Minibinder design against tubulin-specific chaperone A

Target, tubulin-specific chaperone A: MSDEKSTKRQLTIKTGVVKRLVKEEKSYVKEAQEQEARVAKTEADGKEEWEVKKQKEVLQDCLQMIPDCKKRLEAAVADLQNILEGLEGDIAESDEAKAARDAIESSKAQ

Starting binder: SYAEVLAELRRRPSSALLDRLLERVLIGELSTNAAEAIREIVRAFGDPERVARRVARLLDYLEELARYYPNWERAVREAREFVRRVLQ

Co-folded model of the target and the binder:
């Protein structure tokens, strides 16, 4: 009882991490595009060089998060796969295990 | 520590430090008052809209946790209110 409940909680939380990281990568791509527009507007408005430089630094900060998300996603998928491979009995066919496998599959479709 | 990461965010704002702090406050059960913690982070980071966009992305995950574990219900409520107020 406690072991099964703990396993299902672990599956639910880690499935959520995978799903979140898939969305986070896409979100940083979109944020970087929006920040590129803000840089262009700052330049077009004739702002001072230090203001433009600051906006460009924010852009680079956003861009760095994309490969970071990819690394974290790979680790989260590997972690979830390890848990799934160790499941026995009815837990392996649980709704939580199915959701975990679906999340992994969806992460590869990117 | 939380205090050290917050001080570093103030000196050199970055998305990585921002995400680290928000995850600790909202997901890591570090604070029972998410609203106060978010306000501290906003003051340190200096860009409420960027903070709110990060919080909004975490909301989907927080709402899922709160469906199973009531200890995140307050964090969801306070994060949602912050996002609504800033991003409308």
């Amino acid at each position: 009882m406690s072991d099964e409940k703990s396993t299902k909680r672990q599956l639910t939380i880690k499935t959520g991490v995978v799903k979140r990281l898939v969305k986070e990568e896409k979100s940083y791509v979109k944020e970087a595009q929006e920040q590129e527009a803000r840089v262009a507007k700052t330049e077009a408005d004739g702002k001072e060089e230090w203001e433009v430089k600051k906006q460009k630094e924010v852009l680079q900060d956003c861009l760095q998060m994309i490969p970071d998300c990819k690394k974290r996603l790979e680790a989260a998928v590997a972690d979830l796969q390890n848990i799934l491979e160790g499941l026995e009995g009815d837990i392996a066919e649980s709704d939580e295990a199915k959701a975990a496998r679906d999340a992994i599959e969806s992460s590869k479709a990117q | 520590s939380y205090a050290e990461v917050l001080a570093e965010l103030r000196r050199r704002p970055s998305s990585a430090l921002l995400d680290r702090l928000l995850e600790r406050v909202l997901i890591g059960e570090l604070s029972t008052n998410a609203a106060e913690a978010i306000r501290e982070i906003v003051r340190a980071f200096g860009d409420p809209e960027r903070v709110a966009r990060r919080v909004a992305r975490l909301l989907d995950y927080l709402e899922e946790l709160a469906r199973y574990y009531p200890n995140w219900e307050r964090a969801v409520r306070e994060a949602r209110e912050f996002v609504r107020r800033v991003l409308q």

All structures here are modeled, so every effect on binding is a prediction rather than a measurement.

Round 1. R50L/D60R replaces two residues on binder helix 4 that form salt bridges, R50 with target D61 and D60 with target K23. The variant ranks far lower, and the starting design remains the parent sequence. It cannot be placed reliably on the target, plausibly because leucine cannot pair with an acid and arginine would repel the lysine.

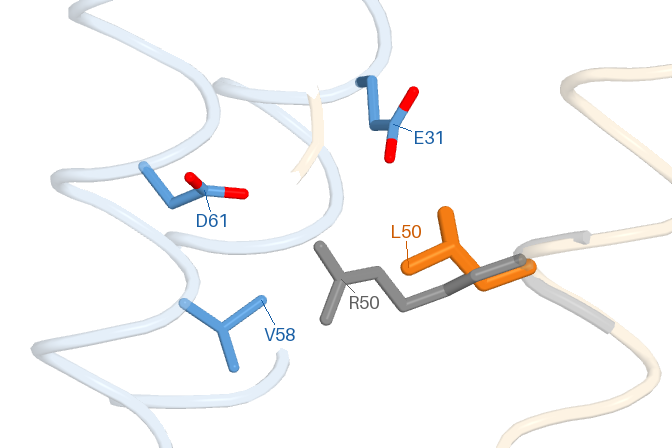
R50L overlaid on the parent pose, with the old side chain gray, the new one orange and target E31, V58 and D61 blue. Only one of the repeated predictions is pictured each time, with dashes for its possible hydrogen bonds; the text follows the consensus of the predictions, so the two can differ.

Round 2. D60Y/Y61M changes the acid paired with target K23 and the ring lying against target G16, V17 and R20. This is a poorer predicted binder. Its binding mode is uncertain, so the effects of losing the charge and moving the ring cannot be separated.

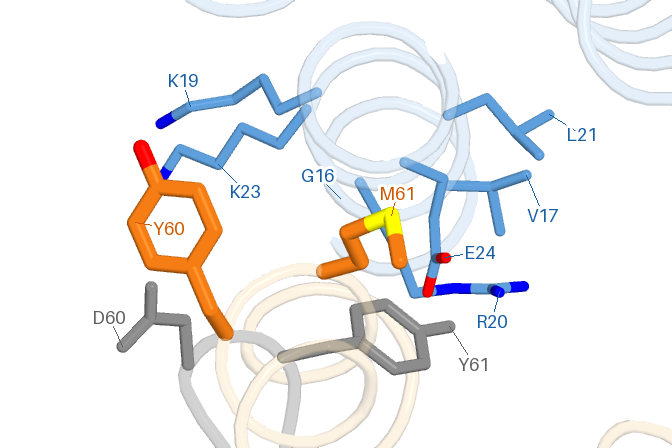
D60Y/Y61M overlaid on the parent pose near target G16, V17, R20 and K23.

Round 3. R50E/R54A/L65K alters helix 4, where R50 pairs with target D61, R54 engages target Y28 and E31, and L65 rests on target I13. The predicted loss is large. No dependable complex emerges; an acid facing an acid and a charge facing isoleucine are both possible causes.

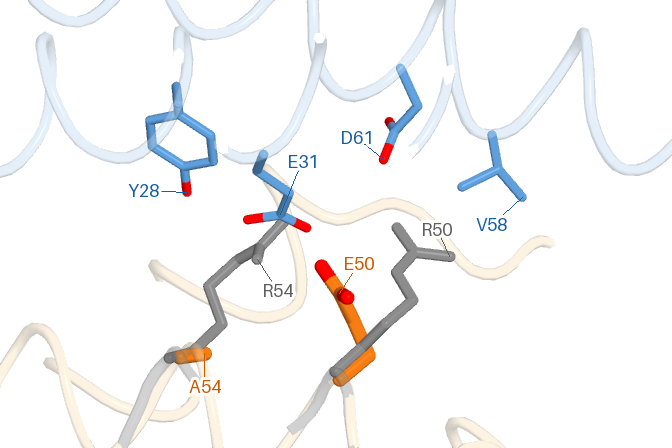
R50E/R54A overlaid on the parent pose near target Y28, E31, V58 and D61.

Round 4. A16R/I27L/L58K/Y68I spans helices 2 and 4. A16 grazes target M65, I27 has no lasting contact, L58 leans on target R20, and Y68 brushes target T12. The variant ranks higher and becomes the parent sequence. R16 lies against target M65 and pairs with target D68, I68 packs against target T12 and I13, and K58 just reaches target E24. The added charge pair and nonpolar packing may outweigh the salt bridges lost from binder R57 and D60.

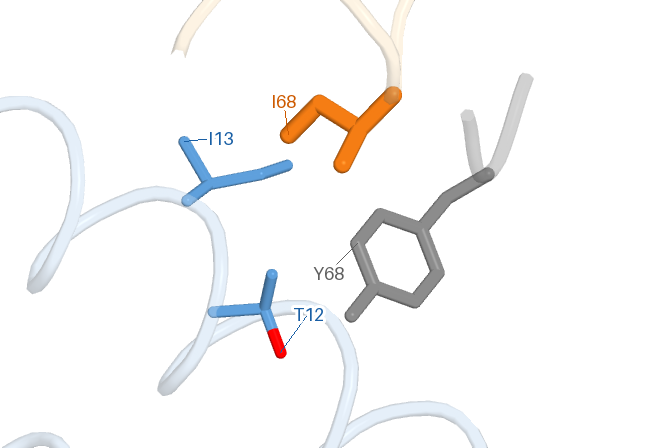
Y68I beside target T12 and I13.

Round 5. L30D/S31P/I38L changes two loop residues and one in helix 3, none in sustained contact with the target. The result is a far better predicted binder, and all three substitutions are carried forward. The new residues also stay off the target, so contacts do not explain the gain. Aspartate and proline might help set the loop's shape ahead of helix 3.

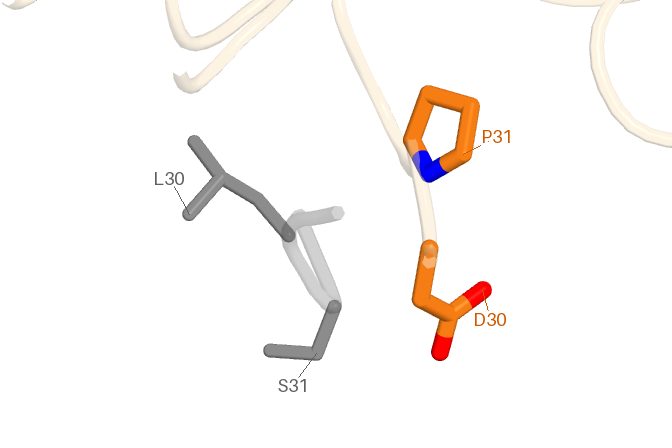
L30D/S31P with the old binder overlaid on the new pose and no target residue near enough to draw.

Round 6. T32V/Y69K/V76A replaces loop residue Y69, which rests on target R9 and I13, along with noncontacting T32 in a loop and V76 in helix 5. It is superior by the score and becomes the parent sequence. K69 only grazes target R9, while binder I68 gains packing against target R9 and T12. Removing the ring may let its neighbor settle, though the other substitutions could contribute.

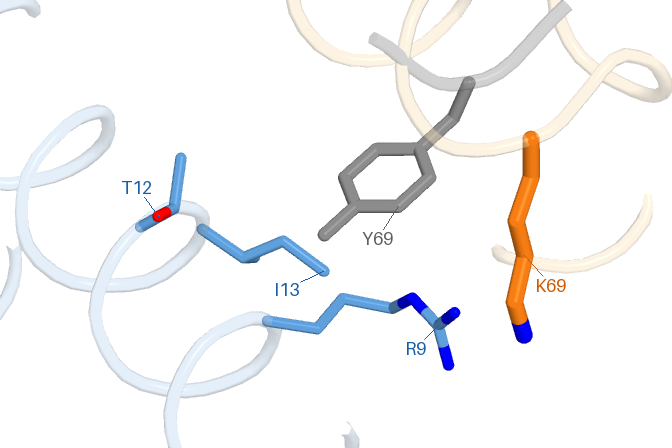
Y69K beside target R9, T12 and I13.

Round 7. R50L/D60N/Y61D/L65I alters helix 4. R50 lightly touches target E31, V58 and D61, and D60 brushes target K23. Y61 covers target G16, V17 and R20 and hydrogen-bonds to the backbone of target I13, the residue under binder L65. The variant ranks far lower. It has no trustworthy placement, and burying aspartate where the ring sat is one likely cost.

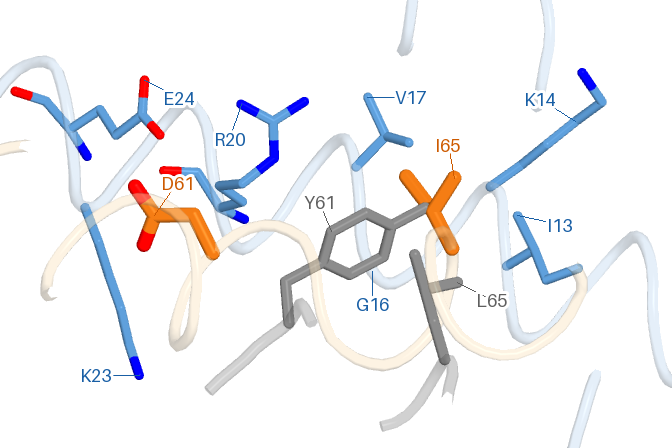
Y61D/L65I overlaid on the parent pose near target I13, G16, V17 and R20.

Round 8. S15N/R57Y/E64Q involves both contacting helices. S15 hydrogen-bonds to target D61 and touches target M65, R57 lies on target S27 and Y28 and pairs with target E31, and E64 skims target T12 and G16. The rank is essentially unchanged, and the parent sequence stays. N15 keeps backbone-mediated bonds with target D61 and adds target Y28, Y57 rests on target K23 and S27, and binder Q64 bonds to the backbone of target T12. These additions may offset the lost salt bridge.

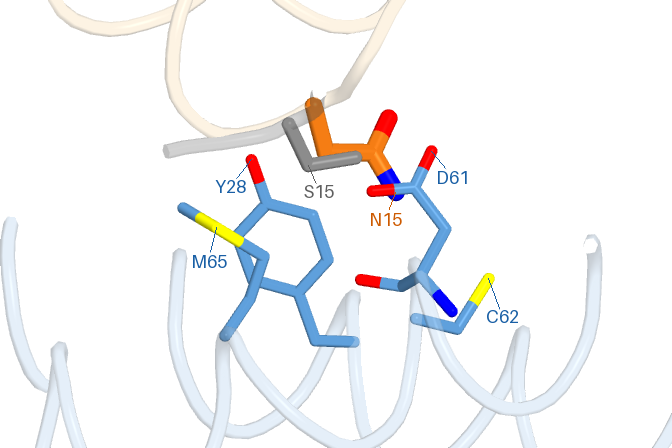
S15N beside target Y28, D61 and M65.

Round 9. In S14R/D19E/E64I/I68H, the original S14 grazes target D61, D19 touches target M65 and pairs with target R72, E64 skims target T12 and G16, and I68 packs against target R9 and T12. A large predicted loss follows. The binder shifts: R14 pairs with target D61, but E19 lacks the bridge to target R72, and I64 and H68 make no lasting contact. Releasing this end of helix 4 may cost more than the new pair returns.

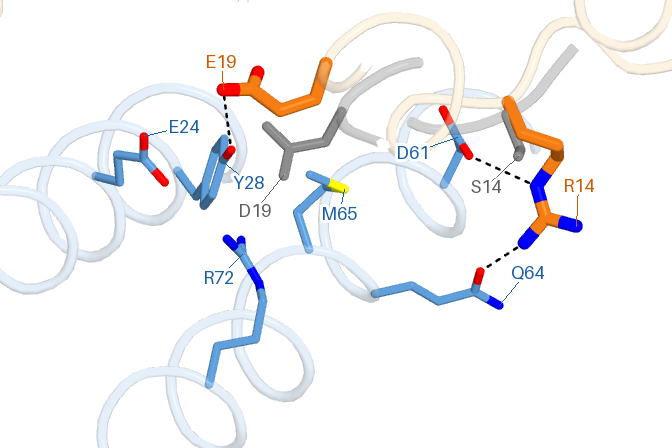
S14R/D19E among target E24, Y28, D61, Q64, M65 and R72.

Round 10. S15I/D19I/E23S/R54Y replaces four polar residues. S15 bonds to target D61, D19 pairs with target R72, E23 with target R20 and R72, and R54 with target E31. The variant is far inferior by the score. The model finds no convincing placement, perhaps because helix 2 loses so much of its polar anchoring at once.

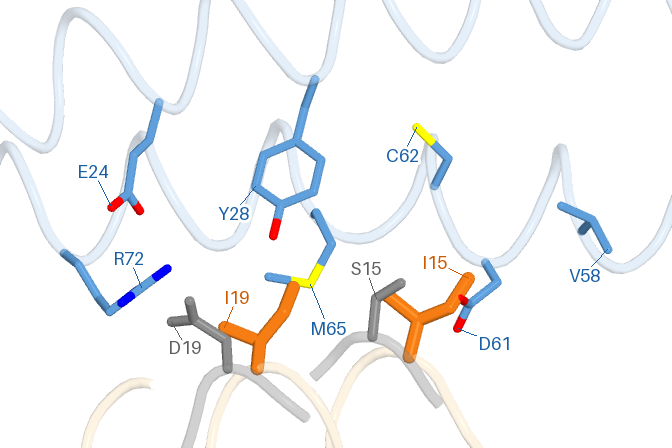
S15I/D19I overlaid on the parent pose near target Y28, D61, M65 and R72.

Round 11. S14N/S15H/K58W/D60N changes the two serines facing target D61, the lysine paired with target E24 beside target R20, and the acid brushing target K23. It ranks lower. H15 still bonds to target D61 and W58 packs against target R20 and E24, but binder D19 and E23 lose their bridges to target R72 and R20, respectively. The bulkier side chains may disturb that charge network.

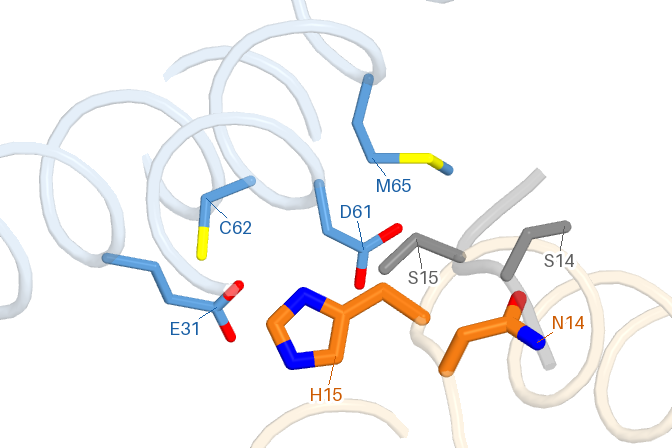
S14N/S15H beside target E31, D61 and M65.

Round 12. In S14N/L27Q/R57F/I68S, the original S14 grazes target D61, L27 leans on target R20, R57 engages target S27, Y28 and E31, and I68 covers target R9 and T12. This is a much poorer predicted binder. The pose moves, Q27 scarcely reaches target R20, F57 retains only target S27, and S68 disengages. Binder D19 and E23 also lose their bridges to target R72, so the damage is probably distributed.

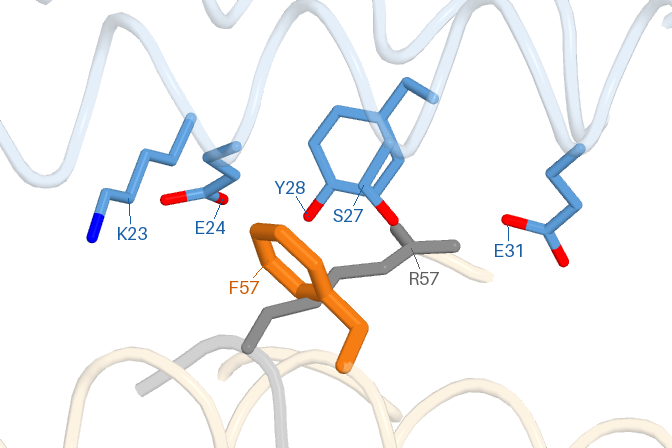
R57F beside target S27, Y28 and E31.

Round 13. V5I/R54G changes noncontacting V5 in helix 1 and R54, which lies on target Y28 and pairs with target E31. The outcome is a predicted gain, and both substitutions enter the parent sequence. Neither new residue holds a contact, but binder R53 takes over the bridge to target E31 and binder R57 adds packing on target E24. Thinning a crowded arginine cluster may help the remaining ones fit, although I5 could also matter.

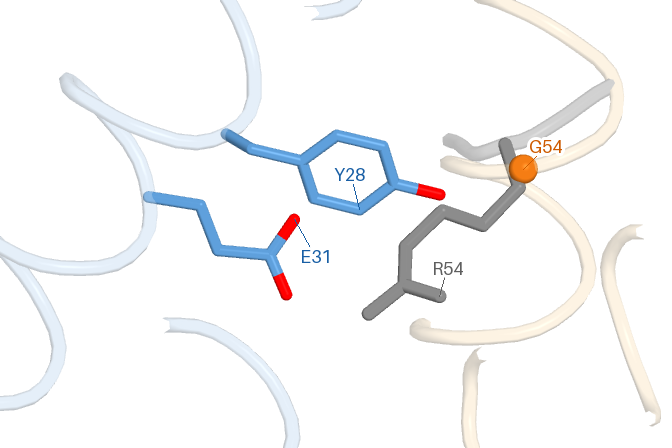
R54G beside target Y28 and E31.

Round 14. R50N/R57I/K58R replaces three basic residues. R50 touches target V58 and pairs with target D61; R57 hydrogen-bonds to target S27 and Y28 and pairs with target E31; K58 pairs with target E24. The variant ranks far lower. R58 keeps its bridge, but N50 disengages, I57 offers only packing, and binder R53 loses its pairing with target E31. Leaving target acids unpartnered is the likely cost.

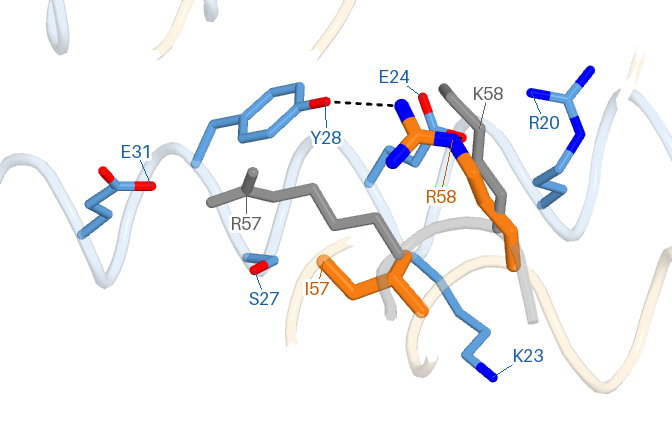
R57I/K58R among target R20, K23, E24, S27, Y28 and E31.

Round 15. D19T/L65M replaces D19, which pairs with target R72 but sits near target E24 and D68, and L65, which rests on target I13. Predicted binding is about level, and neither substitution is kept. T19 makes only glancing contacts, while the new methionine still covers target I13. Relief from repulsion may balance the lost salt bridge.

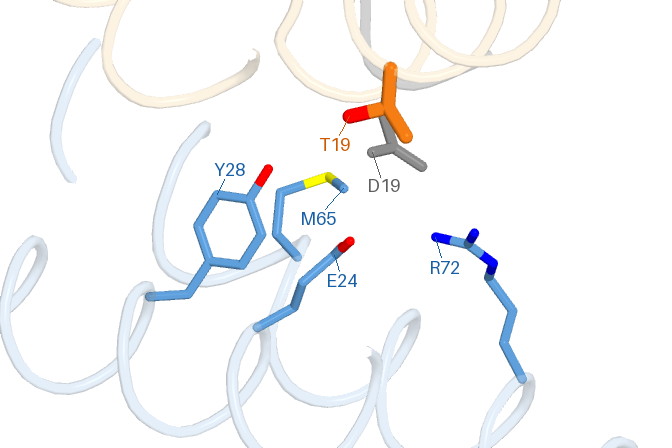
D19T beside target E24, Y28, M65 and R72.

Round 16. R16S/R57S shortens R16, which brushes target Q64, M65 and D68, and R57, which spans target E24, S27, Y28 and E31. The predicted loss is large. S16 bonds to target D61, but binder S15 loses a bond to that acid and its packing on target M65. S57 touches only target K23 and E24, probably being too short to replace arginine's polar contacts. Either change could contribute.

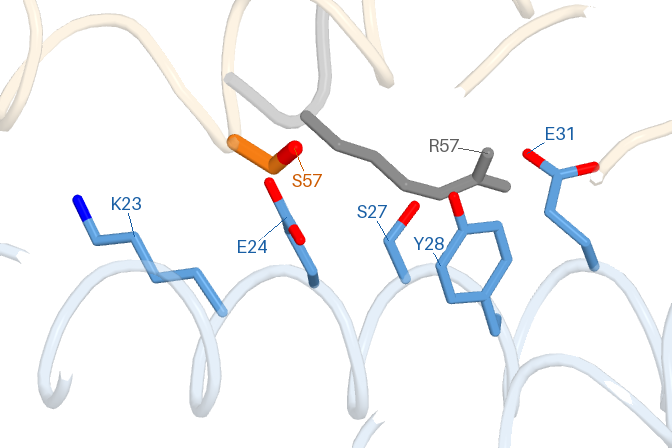
R57S beside target K23, E24, S27, Y28 and E31.

Round 17. Y61V/I68L replaces the tyrosine that covers target G16, V17 and R20 and bonds to the backbone of target I13, plus the isoleucine on target R9 and T12. It is inferior by the score. V61 reaches only target R20, and L68 has no stable contact, suggesting that both reach and shape matter along this stretch.

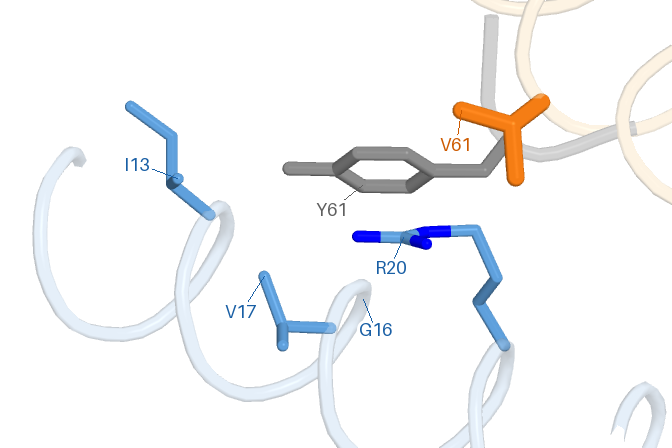
Y61V beside target I13, G16, V17 and R20.

Round 18. R53H/Y61M/I68Y changes the same two packing residues along with R53, which pairs with target E31 close to target R38. The variant ranks about the same, and the parent sequence is retained. H53 leaves the interface, M61 lies on target V17 and R20, and Y68 rests on target R9. Methionine may preserve enough of the ring's packing, while removing arginine sheds a repulsion along with a bridge.

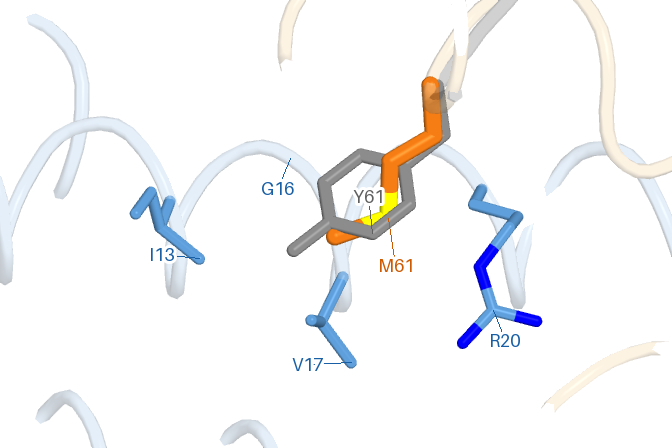
Y61M beside target I13, G16, V17 and R20.

The best design is the one from round 13, carrying V5I/A16R/I27L/L30D/S31P/T32V/I38L/R54G/L58K/Y68I/Y69K/V76A. It is a far better predicted binder than the start, and its interface is modeled with confidence.

Final binder: SYAEILAELRRRPSSRLLDRLLERVLLGEDPVNAAEALREIVRAFGDPERVARGVARKLDYLEELARIKPNWERAAREAREFVRRVLQ

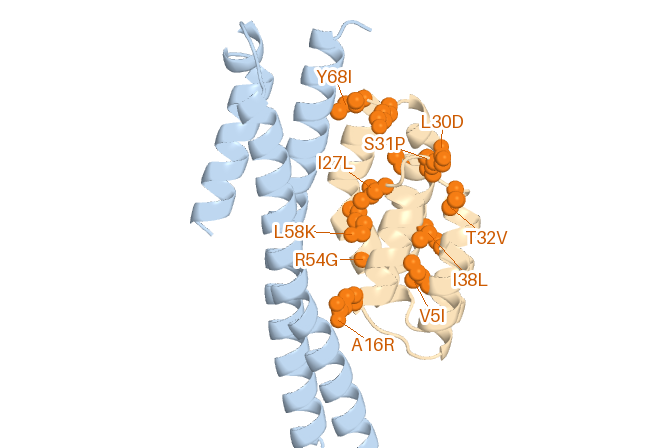
The final complex, with the target pale blue, the binder pale orange and side chains that differ from the start as orange spheres.

The predictions favor a binder that meets a largely nonpolar patch with the end of helix 4. Binder Y61 covers target G16, V17 and R20, where glycine presumably leaves room for a ring, and bonds to the backbone of target I13. Binder L65 and I68 extend the packing over target I13, T12 and R9. Methionine at 61 or 65 is tolerated in some combinations, whereas variants with valine or aspartate at 61, or histidine or serine at 68, rank lower.

Elsewhere the predictions favor complementary polar groups. Binder R50, R57, K58 and D60 pair with target D61, E31, E24 and K23, respectively. On helix 2, binder S15 bonds to target D61 and binder E23 bridges target R20 and R72. Position 57 seems to need a long side chain with a polar tip: a variant with tyrosine holds level, while those with phenylalanine, isoleucine or serine rank far lower. The charges at binder 19, 53 and 54 appear more dispensable.

The changes to avoid are removing the charge at binder 50 or 60, stripping several polar anchors from helix 2, and shortening the side chain at 57 or 61, though each of these lessons rests on combined substitutions. Positions away from the target also deserve attention, since the largest predicted gain comes from D30, P31 and L38 together, in the binder's loop and helix 3.